# Recognition of the anti-sigma F factor antagonist by a nanobody

The starting design was a 124-residue nanobody set against a largely helical patch of the anti-sigma F factor antagonist from Bacillota. Every structure and outcome described here came from computer prediction, and none was measured in an experiment.

Target sequence: MNITTSLKRGVLLVRVEGELDMHVAAEFRQKVDNALETSGVQNVLFNLQGVNFIDSSGLGVLLGRYKKISGLGGVMSATQIQPQVSQIFELSGLLKIIKLYHSEKEALECL

Starting nanobody: QVQLQESGGGLVQAGGSLRLSCAASGRTGYIFTMGWFRQAPGKEREFVAAIGWVDGSTYDADSVKGRFAISRDNAKNTVYLQMNSLKPEDTAVYYCAAQFSVLDDFTVGSVSYWGQGTQVTVSS

This is the structural model for those sequences.
Amino acid sequence: MNITTSLKRGVLLVRVEGELDMHVAAEFRQKVDNALETSGVQNVLFNLQGVNFIDSSGLGVLLGRYKKISGLGGVMSATQIQPQVSQIFELSGLLKIIKLYHSEKEALECL
Amino acid sequence: QVQLQESGGGLVQAGGSLRLSCAASGRTGYIFTMGWFRQAPGKEREFVAAIGWVDGSTYDADSVKGRFAISRDNAKNTVYLQMNSLKPEDTAVYYCAAQFSVLDDFTVGSVSYWGQGTQVTVSS
Repeated sequence: MNITTSLKRGVLLVRVEGELDMHVAAEFRQKVDNALETSGVQNVLFNLQGVNFIDSSGLGVLLGRYKKISGLGGVMSATQIQPQVSQIFELSGLLKIIKLYHSEKEALECL
Repeated sequence: QVQLQESGGGLVQAGGSLRLSCAASGRTGYIFTMGWFRQAPGKEREFVAAIGWVDGSTYDADSVKGRFAISRDNAKNTVYLQMNSLKPEDTAVYYCAAQFSVLDDFTVGSVSYWGQGTQVTVSS
């Protein structure tokens, strides 16, 4: 799994590639939390274009990040989600707490 | 797509113990919460206990608190309900339940899949 972080227009942009499951949950949490701490920003955009698989452990990691970001007063958002992952987000109810955008550009204009 | 199979029910005298098991099969990778409900004759199905599939957190109904303990074995996709100090009031069909939603409370209306149920009868 590859995770990159960057700052754009006051938003923490996190790009993720690979499978989001129990094997990567700790690395994902640590990278996102470290980037939030060092950047001081509150809004996060996940680009999930490279995510081809997610299970309940991955959903739990995302929920945990939502709770942390919300605790800071920020917004958790995502973009470019593959259709099969988007269906899982809907079934789990995660779409009720994550704002979806069609592209990074669209998201950065709204955040 | 998820099948839930209960076992361990039966007849026991008041004060006794039983351990229920529920094995999940199929597309279990999306399960977020599992637990138990029960339904006595003439009553509505009621919550008994739940466990978070990922974080292991547990919740118990007040009527069973201190007497029942829910646990899990993730390697076997199985949850257990240890029932101690059983009372005649605990007589019911016990249903295993699984929920996909990460946000909803664990209620009859939010459960995604049900088991067939296992009878527990507590004699006085």

Residues are numbered sequentially along each chain, not by an antibody scheme. In the nanobody's CDR1, the backbones of G29 and I31 hydrogen-bonded to target S56, while Y30 lay against target I88 and F32 against target G60. V54 of CDR2 covered target S56 and S57. In CDR3, V102 rested on target S92 and L94 and shared a backbone hydrogen bond with S92. Beside it, L103 met target G93, K96 and I97, and D104 formed a salt bridge with K96.

Each candidate was compared with the parent sequence, the best design up to that point. All mutations were in the nanobody.

## 1. L103→I

Predicted affinity rose with L103→I. Isoleucine touched the same target residues as leucine, G93, K96 and I97, so the contacts alone did not explain the gain. Branching closer to the backbone may have steadied CDR3 while keeping its hydrophobic character. This candidate became the parent sequence.

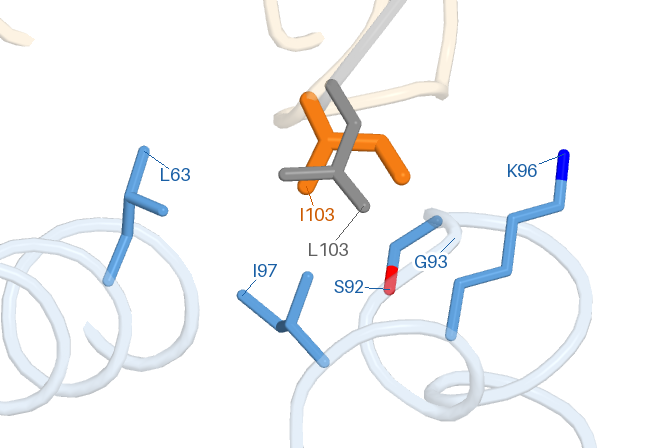
L103→I near target G93, K96 and I97, with the old side chain in gray, the new one in orange and target residues in blue. Throughout, dashed lines are the polar contacts of just the one model drawn; the description keeps to bonds found in a majority of the models.

## 2. V102→A

V102→A was computed to be unfavorable. Alanine kept the backbone hydrogen bond to target S92 but lost the contacts that valine made in the parent with target L63 and L94. A lone methyl group was probably too short to reach these leucines, and V102 was retained.

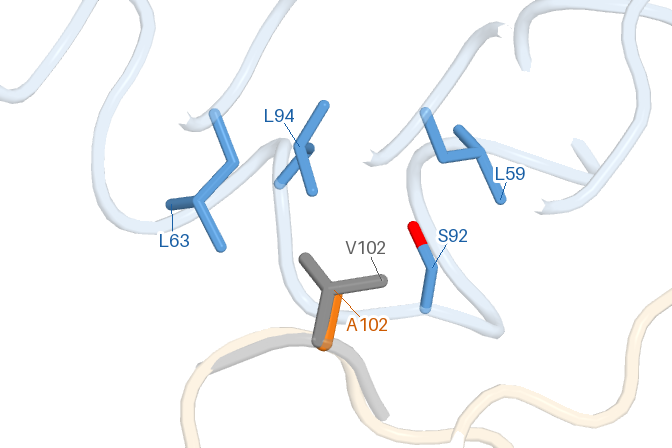
V102→A beside target L59, L63, S92 and L94.

## 3. S101→H

S101→H was expected to reduce affinity greatly. This CDR3 serine had only grazed target L91 and S92, yet with histidine the complex could not be modelled reliably. The ring may have crowded the interface or disturbed the loop next to V102.

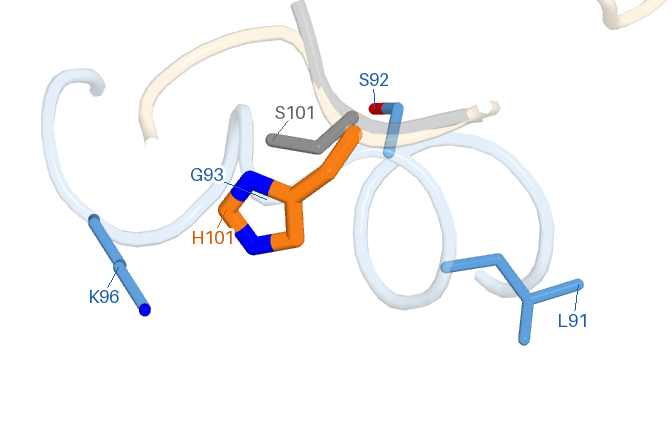
S101→H beside target L91, S92, G93 and K96.

## 4. G29→H + V102→F

With G29→H + V102→F, predicted affinity fell sharply. No dependable binding mode remained to compare with the parent's, in which G29 hydrogen-bonded to target S56 and V102 lay on target L63 and L94. Both mutations added a ring, and their effects could not be separated.

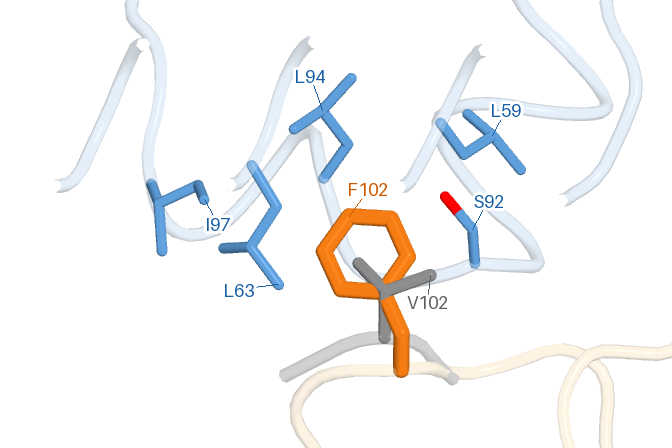
V102→F among target L59, L63, S92, L94 and I97.

## 5. G29→E + V102→L

The pair G29→E + V102→L was computed to be strongly unfavorable, and the nanobody's placement became uncertain. Glutamate brought a negative charge near target D55, while leucine changed the shape presented to target L63 and L94. Either could have been responsible.

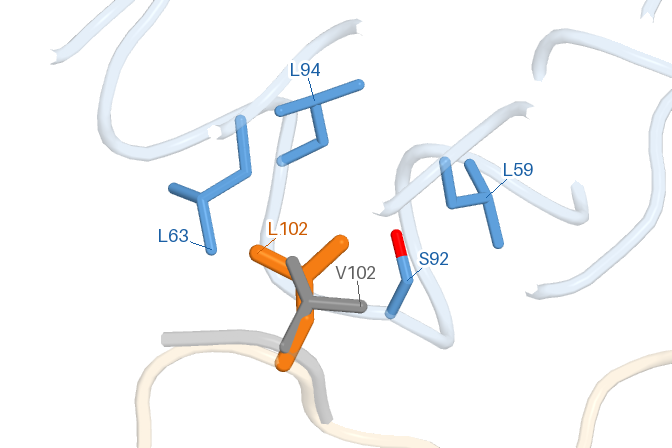
V102→L among target L59, L63, S92 and L94.

## 6. V54→A + S101→D

Predicted affinity dropped steeply for V54→A + S101→D. Alanine shortened the CDR2 side chain that had covered target S56 and S57, and aspartate put a charge beside target L91 and S92. The model offered no trustworthy complex, and this candidate alone could not apportion the loss.

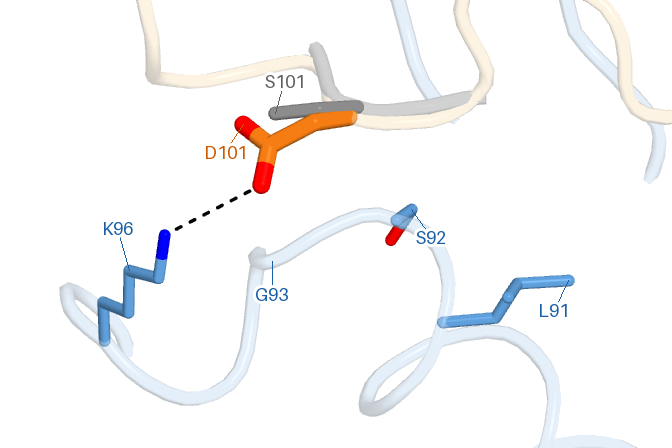
S101→D near target L91, S92, G93 and K96.

## 7. S101→L

S101→L was expected to reduce affinity by a wide margin. Leucine might have seemed a natural partner for target L91, but the serine's light contact gave way to an unresolved interface. Since histidine had done the same, size or loop geometry seemed more important here than polarity.

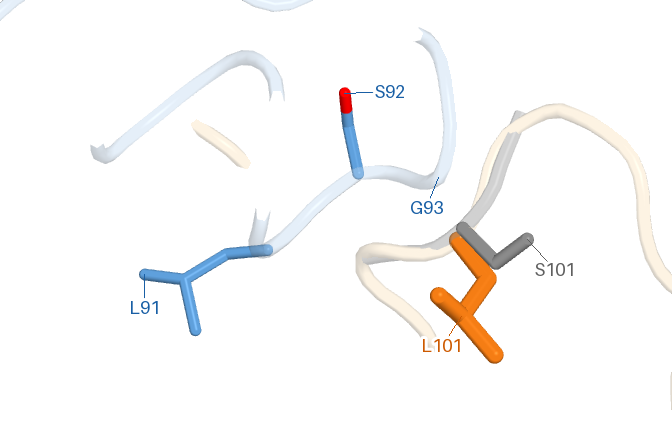
S101→L near target L91, S92 and G93.

## 8. F100→I + I103→T

F100→I + I103→T lowered predicted affinity. In CDR3, I100 settled on target L91, which phenylalanine had merely brushed, and the D104 salt bridge to target K96, absent in the parent, reappeared. However, T103 kept only target I97, losing G93 and K96. The smaller, more polar residue may have cost more than the new contacts supplied, although neither mutation was tested alone.

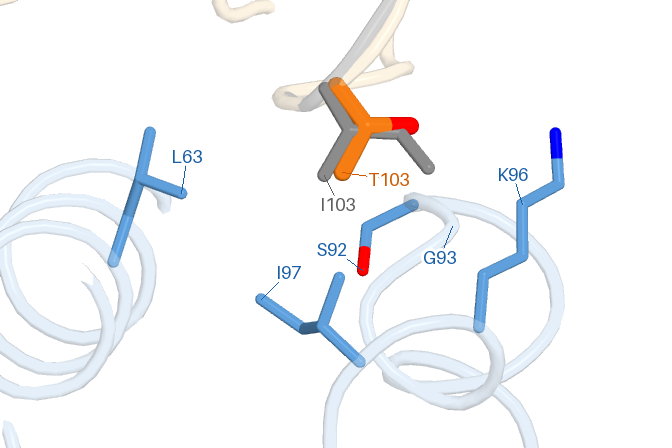
I103→T near target G93, K96 and I97.

## 9. S101→D

On its own, S101→D was computed to be highly unfavorable, leaving no well-defined position for the nanobody against target L91 and S92. It was therefore sufficient for a loss like that of candidate 6, and the effect of V54→A remained unknown. Aromatic, aliphatic and acidic replacements had now all fared poorly, and all were larger than serine.

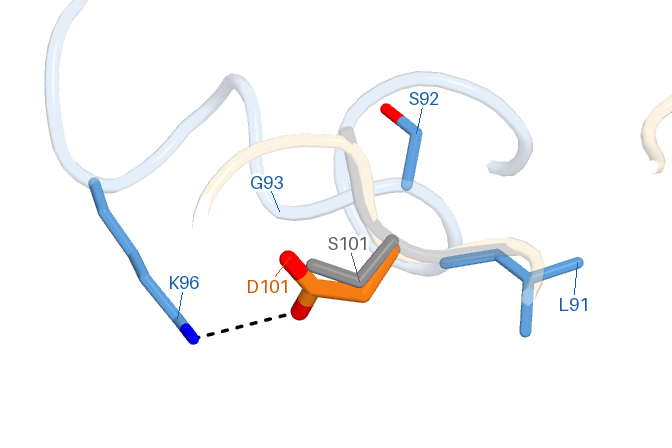
S101→D alongside target L91, S92, G93 and K96.

## 10. V102→N + I103→M

A large fall in predicted affinity followed V102→N + I103→M. Asparagine put a polar amide where valine had met target L63 and L94, and flexible methionine replaced the isoleucine on target G93, K96 and I97. Burying the amide was a plausible penalty, but the modelled complex was too uncertain to show it.

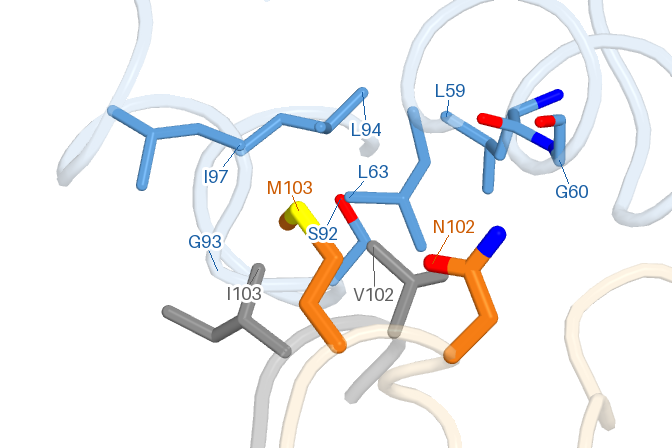
V102→N + I103→M laid onto the parent's pose, near target L63, S92, G93, L94 and I97.

## 11. G29→S

G29→S left predicted affinity essentially unchanged. Serine preserved the hydrogen bond between the CDR1 backbone and that of target S56, and added another to the same residue. The extra bond may only have replaced one with water. Glycine was evidently not essential, but it stayed in the parent sequence.

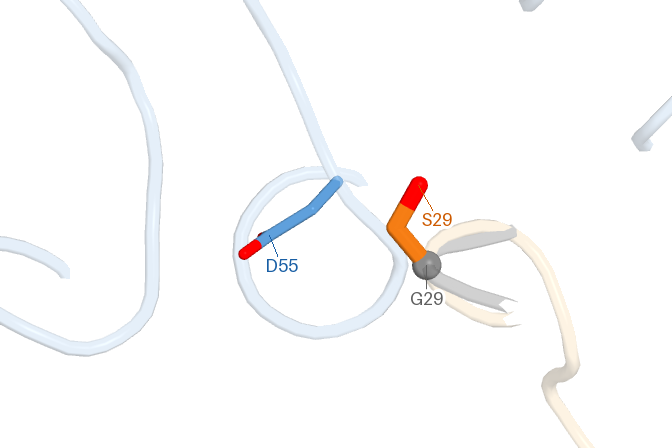
G29→S next to target D55.

## 12. V102→T

V102→T was expected to reduce affinity severely, and no credible docking arrangement emerged. Threonine has nearly the shape of valine, with a hydroxyl in place of one methyl group. That it fared worse than the smaller alanine suggested that the surface formed by target L63 and L94 tolerated polarity less than incomplete filling.

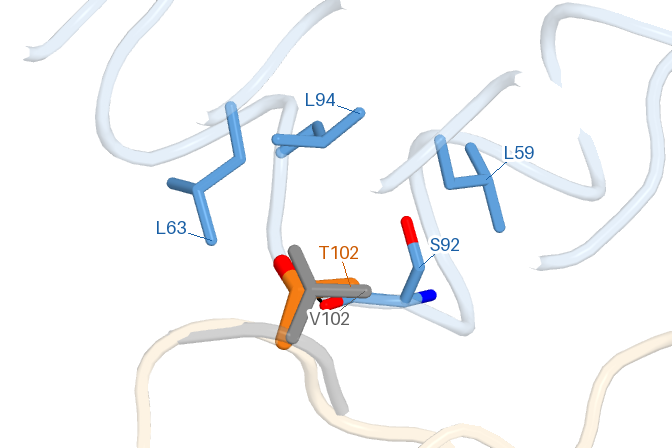
V102→T facing target L59, L63, S92 and L94.

## 13. I31→V + V102→H

Predicted affinity fell far below the parent's with I31→V + V102→H, and the interface could not be placed with confidence. I31 had bonded to target S56 through its backbone, which valine could in principle also do. The polar ring facing target L63 and L94 was the likelier cause, though it was not isolated.

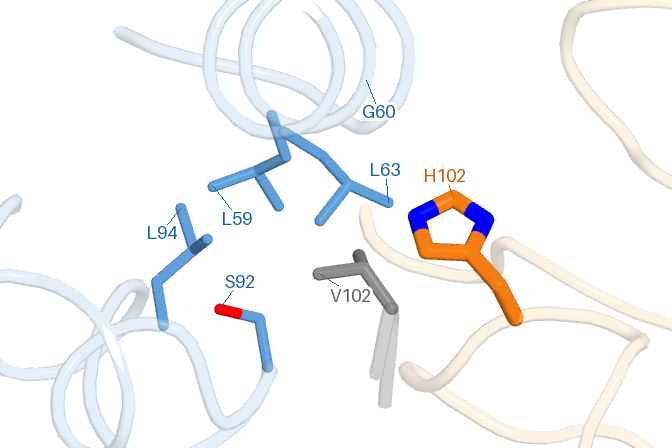
V102→H laid onto the parent's pose, near target L59, L63, S92 and L94.

## 14. F32→W + V102→I

F32→W + V102→I was expected to enhance affinity. Where F32 had covered only target G60, the broader indole also reached S56 and L63. I102 kept the backbone bond to target S92 and the contacts with L63 and L94, and now pressed on L59 and S92 as well. Nanobody F100 also closed onto target L91.

Glycine in a helix leaves room for a flat ring, and isoleucine extends valine without altering its branching near the backbone. Both mutations could thus have improved the fit, and they entered the parent sequence together.

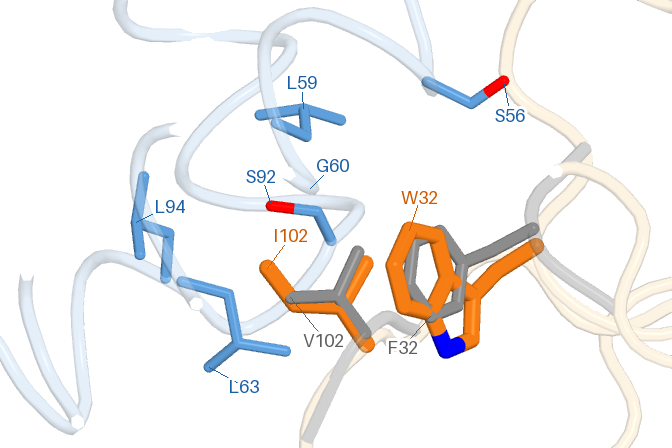
F32→W + V102→I against target S56, L59, G60, L63, S92 and L94.

## 15. G29→F + F100→V

G29→F + F100→V was computed to be favorable. F29 retained the backbone-to-backbone bond with target S56 and laid its ring on target F53, D55 and I88, although a second bond to S56 and the contact of nanobody Y30 with D55 were lost. V100 met target L91 just as phenylalanine had. The newly covered nonpolar surface made F29 the likelier contributor, but only the pair was tested, and both were carried forward.

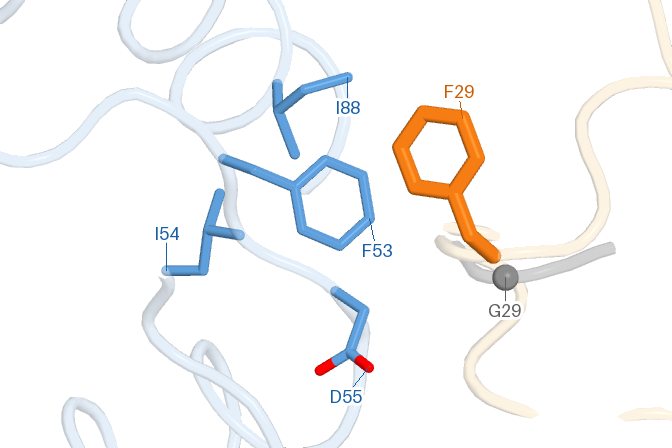
G29→F near target F53, I54, D55 and I88.

## 16. Y30→L

Predicted affinity held about level with Y30→L. Leucine took over the tyrosine's contact with target I88, while the neighboring F29 lost its own. Nonpolar contact without an aromatic ring apparently sufficed at this CDR1 position, but it offered no advantage, and Y30 was kept.

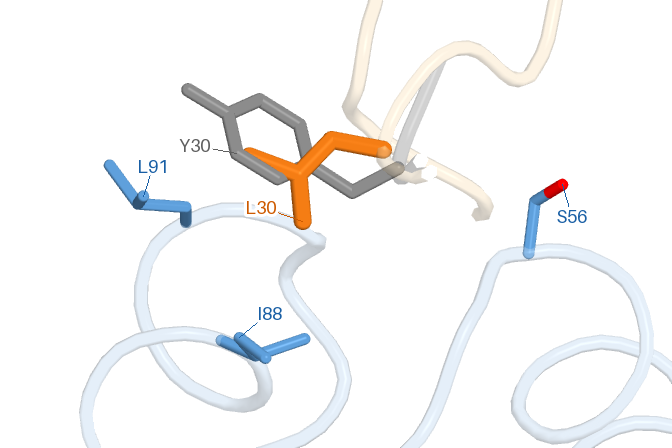
Y30→L near target S56, I88 and L91.

## 17. F29→V + I102→V

For F29→V + I102→V, predicted affinity fell markedly. V29 hydrogen-bonded to target S56 but no longer covered F53, D55 or I88. V102 kept all of the isoleucine's partners, while nanobody W32 lost target S56 and V100 lost target L91. The contacts pointed mainly to the missing ring, without excluding a cost from the shorter residue at 102.

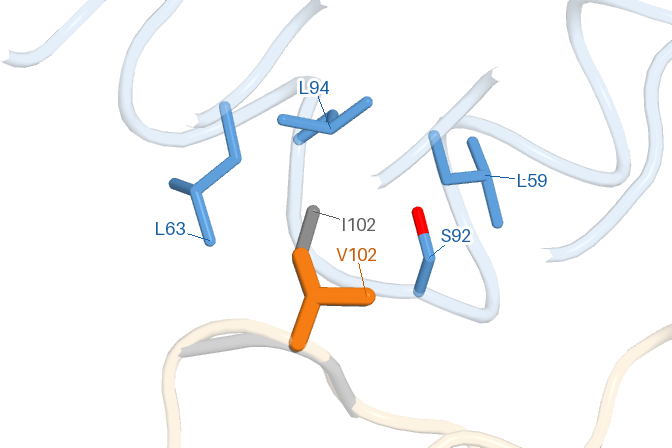
I102→V among target L59, L63, S92 and L94.

## 18. I31→L + I103→Q

I31→L + I103→Q was computed to be very unfavorable. L31 lost the backbone hydrogen bond to target S56, and Q103 only skimmed target G93, K96 and I97, where isoleucine had sat firmly on the first two. Contact with target L59 passed from nanobody I102 to W32. Both loops appeared to loosen, so the loss could not be assigned to one mutation.

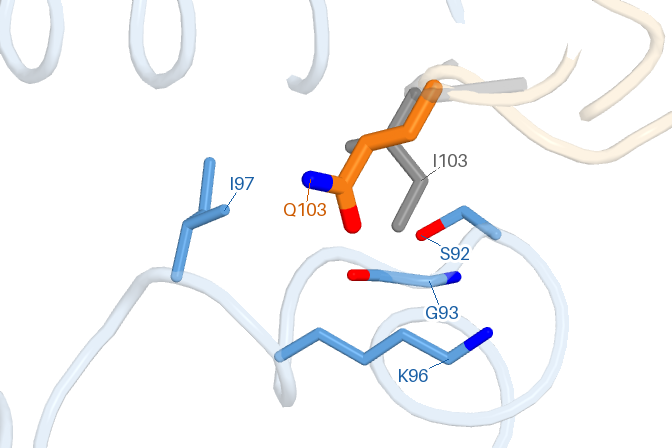
I103→Q near target S92, G93, K96 and I97.

## 19. S101→L + I102→Y

S101→L + I102→Y was expected to reduce affinity drastically, and yielded no reliable bound structure. Tyrosine may have been too large or polar for the space between target L59, L63 and L94. However, S101→L alone had been as disruptive in an earlier parent, so little could be concluded about tyrosine itself.

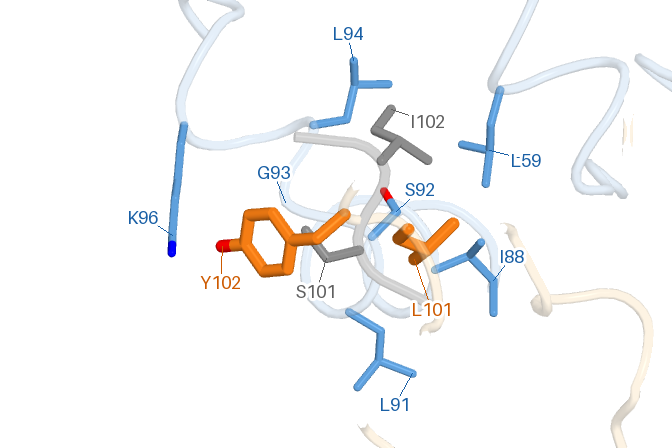
S101→L + I102→Y laid onto the parent's pose, near target L59, L91, S92 and L94.

## The resulting design

Candidate 15 was the best overall, carrying G29→F + F32→W + F100→V + V102→I + L103→I. Its interface was modelled with confidence, and its predicted affinity was far above that of the starting design.

Final nanobody: QVQLQESGGGLVQAGGSLRLSCAASGRTFYIWTMGWFRQAPGKEREFVAAIGWVDGSTYDADSVKGRFAISRDNAKNTVYLQMNSLKPEDTAVYYCAAQVSIIDDFTVGSVSYWGQGTQVTVSS

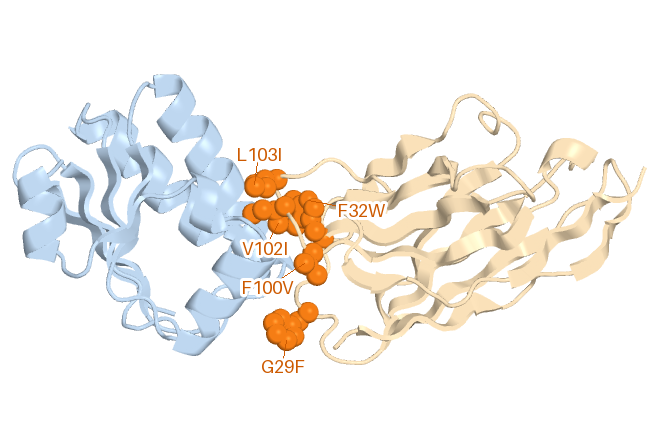
The whole final complex, with the target in pale blue, the nanobody in pale orange and side chains that differ from the start as orange spheres.

## What the target asks of a binder

The predictions favored nonpolar packing around backbone hydrogen bonds to target S56 and S92. In CDR3, they favored a branched aliphatic residue at 102, with isoleucine covering target L59, L63 and L94, and another isoleucine at 103 against target G93 and K96. Valine at 100 sufficed to meet target L91, and serine at 101 outperformed every replacement tried.

In CDR1, the favored design placed phenylalanine at 29 on target F53, D55 and I88, and tryptophan at 32 over target S56 and G60, though each arrived with a partner mutation. Tyrosine or leucine served at 30. I31 and the CDR2 residue V54 stayed in contact with target S56, but were never varied alone.

The clearest things to avoid were a larger residue at 101 and a polar or undersized one at 102. Rings at 102 and polar residues at 103 also accompanied predicted losses, though only in pairs. Neither an added hydrogen bond nor a restored salt bridge was enough to improve a candidate, and the predicted gains all came from changes that refined or extended nonpolar side chains at the interface.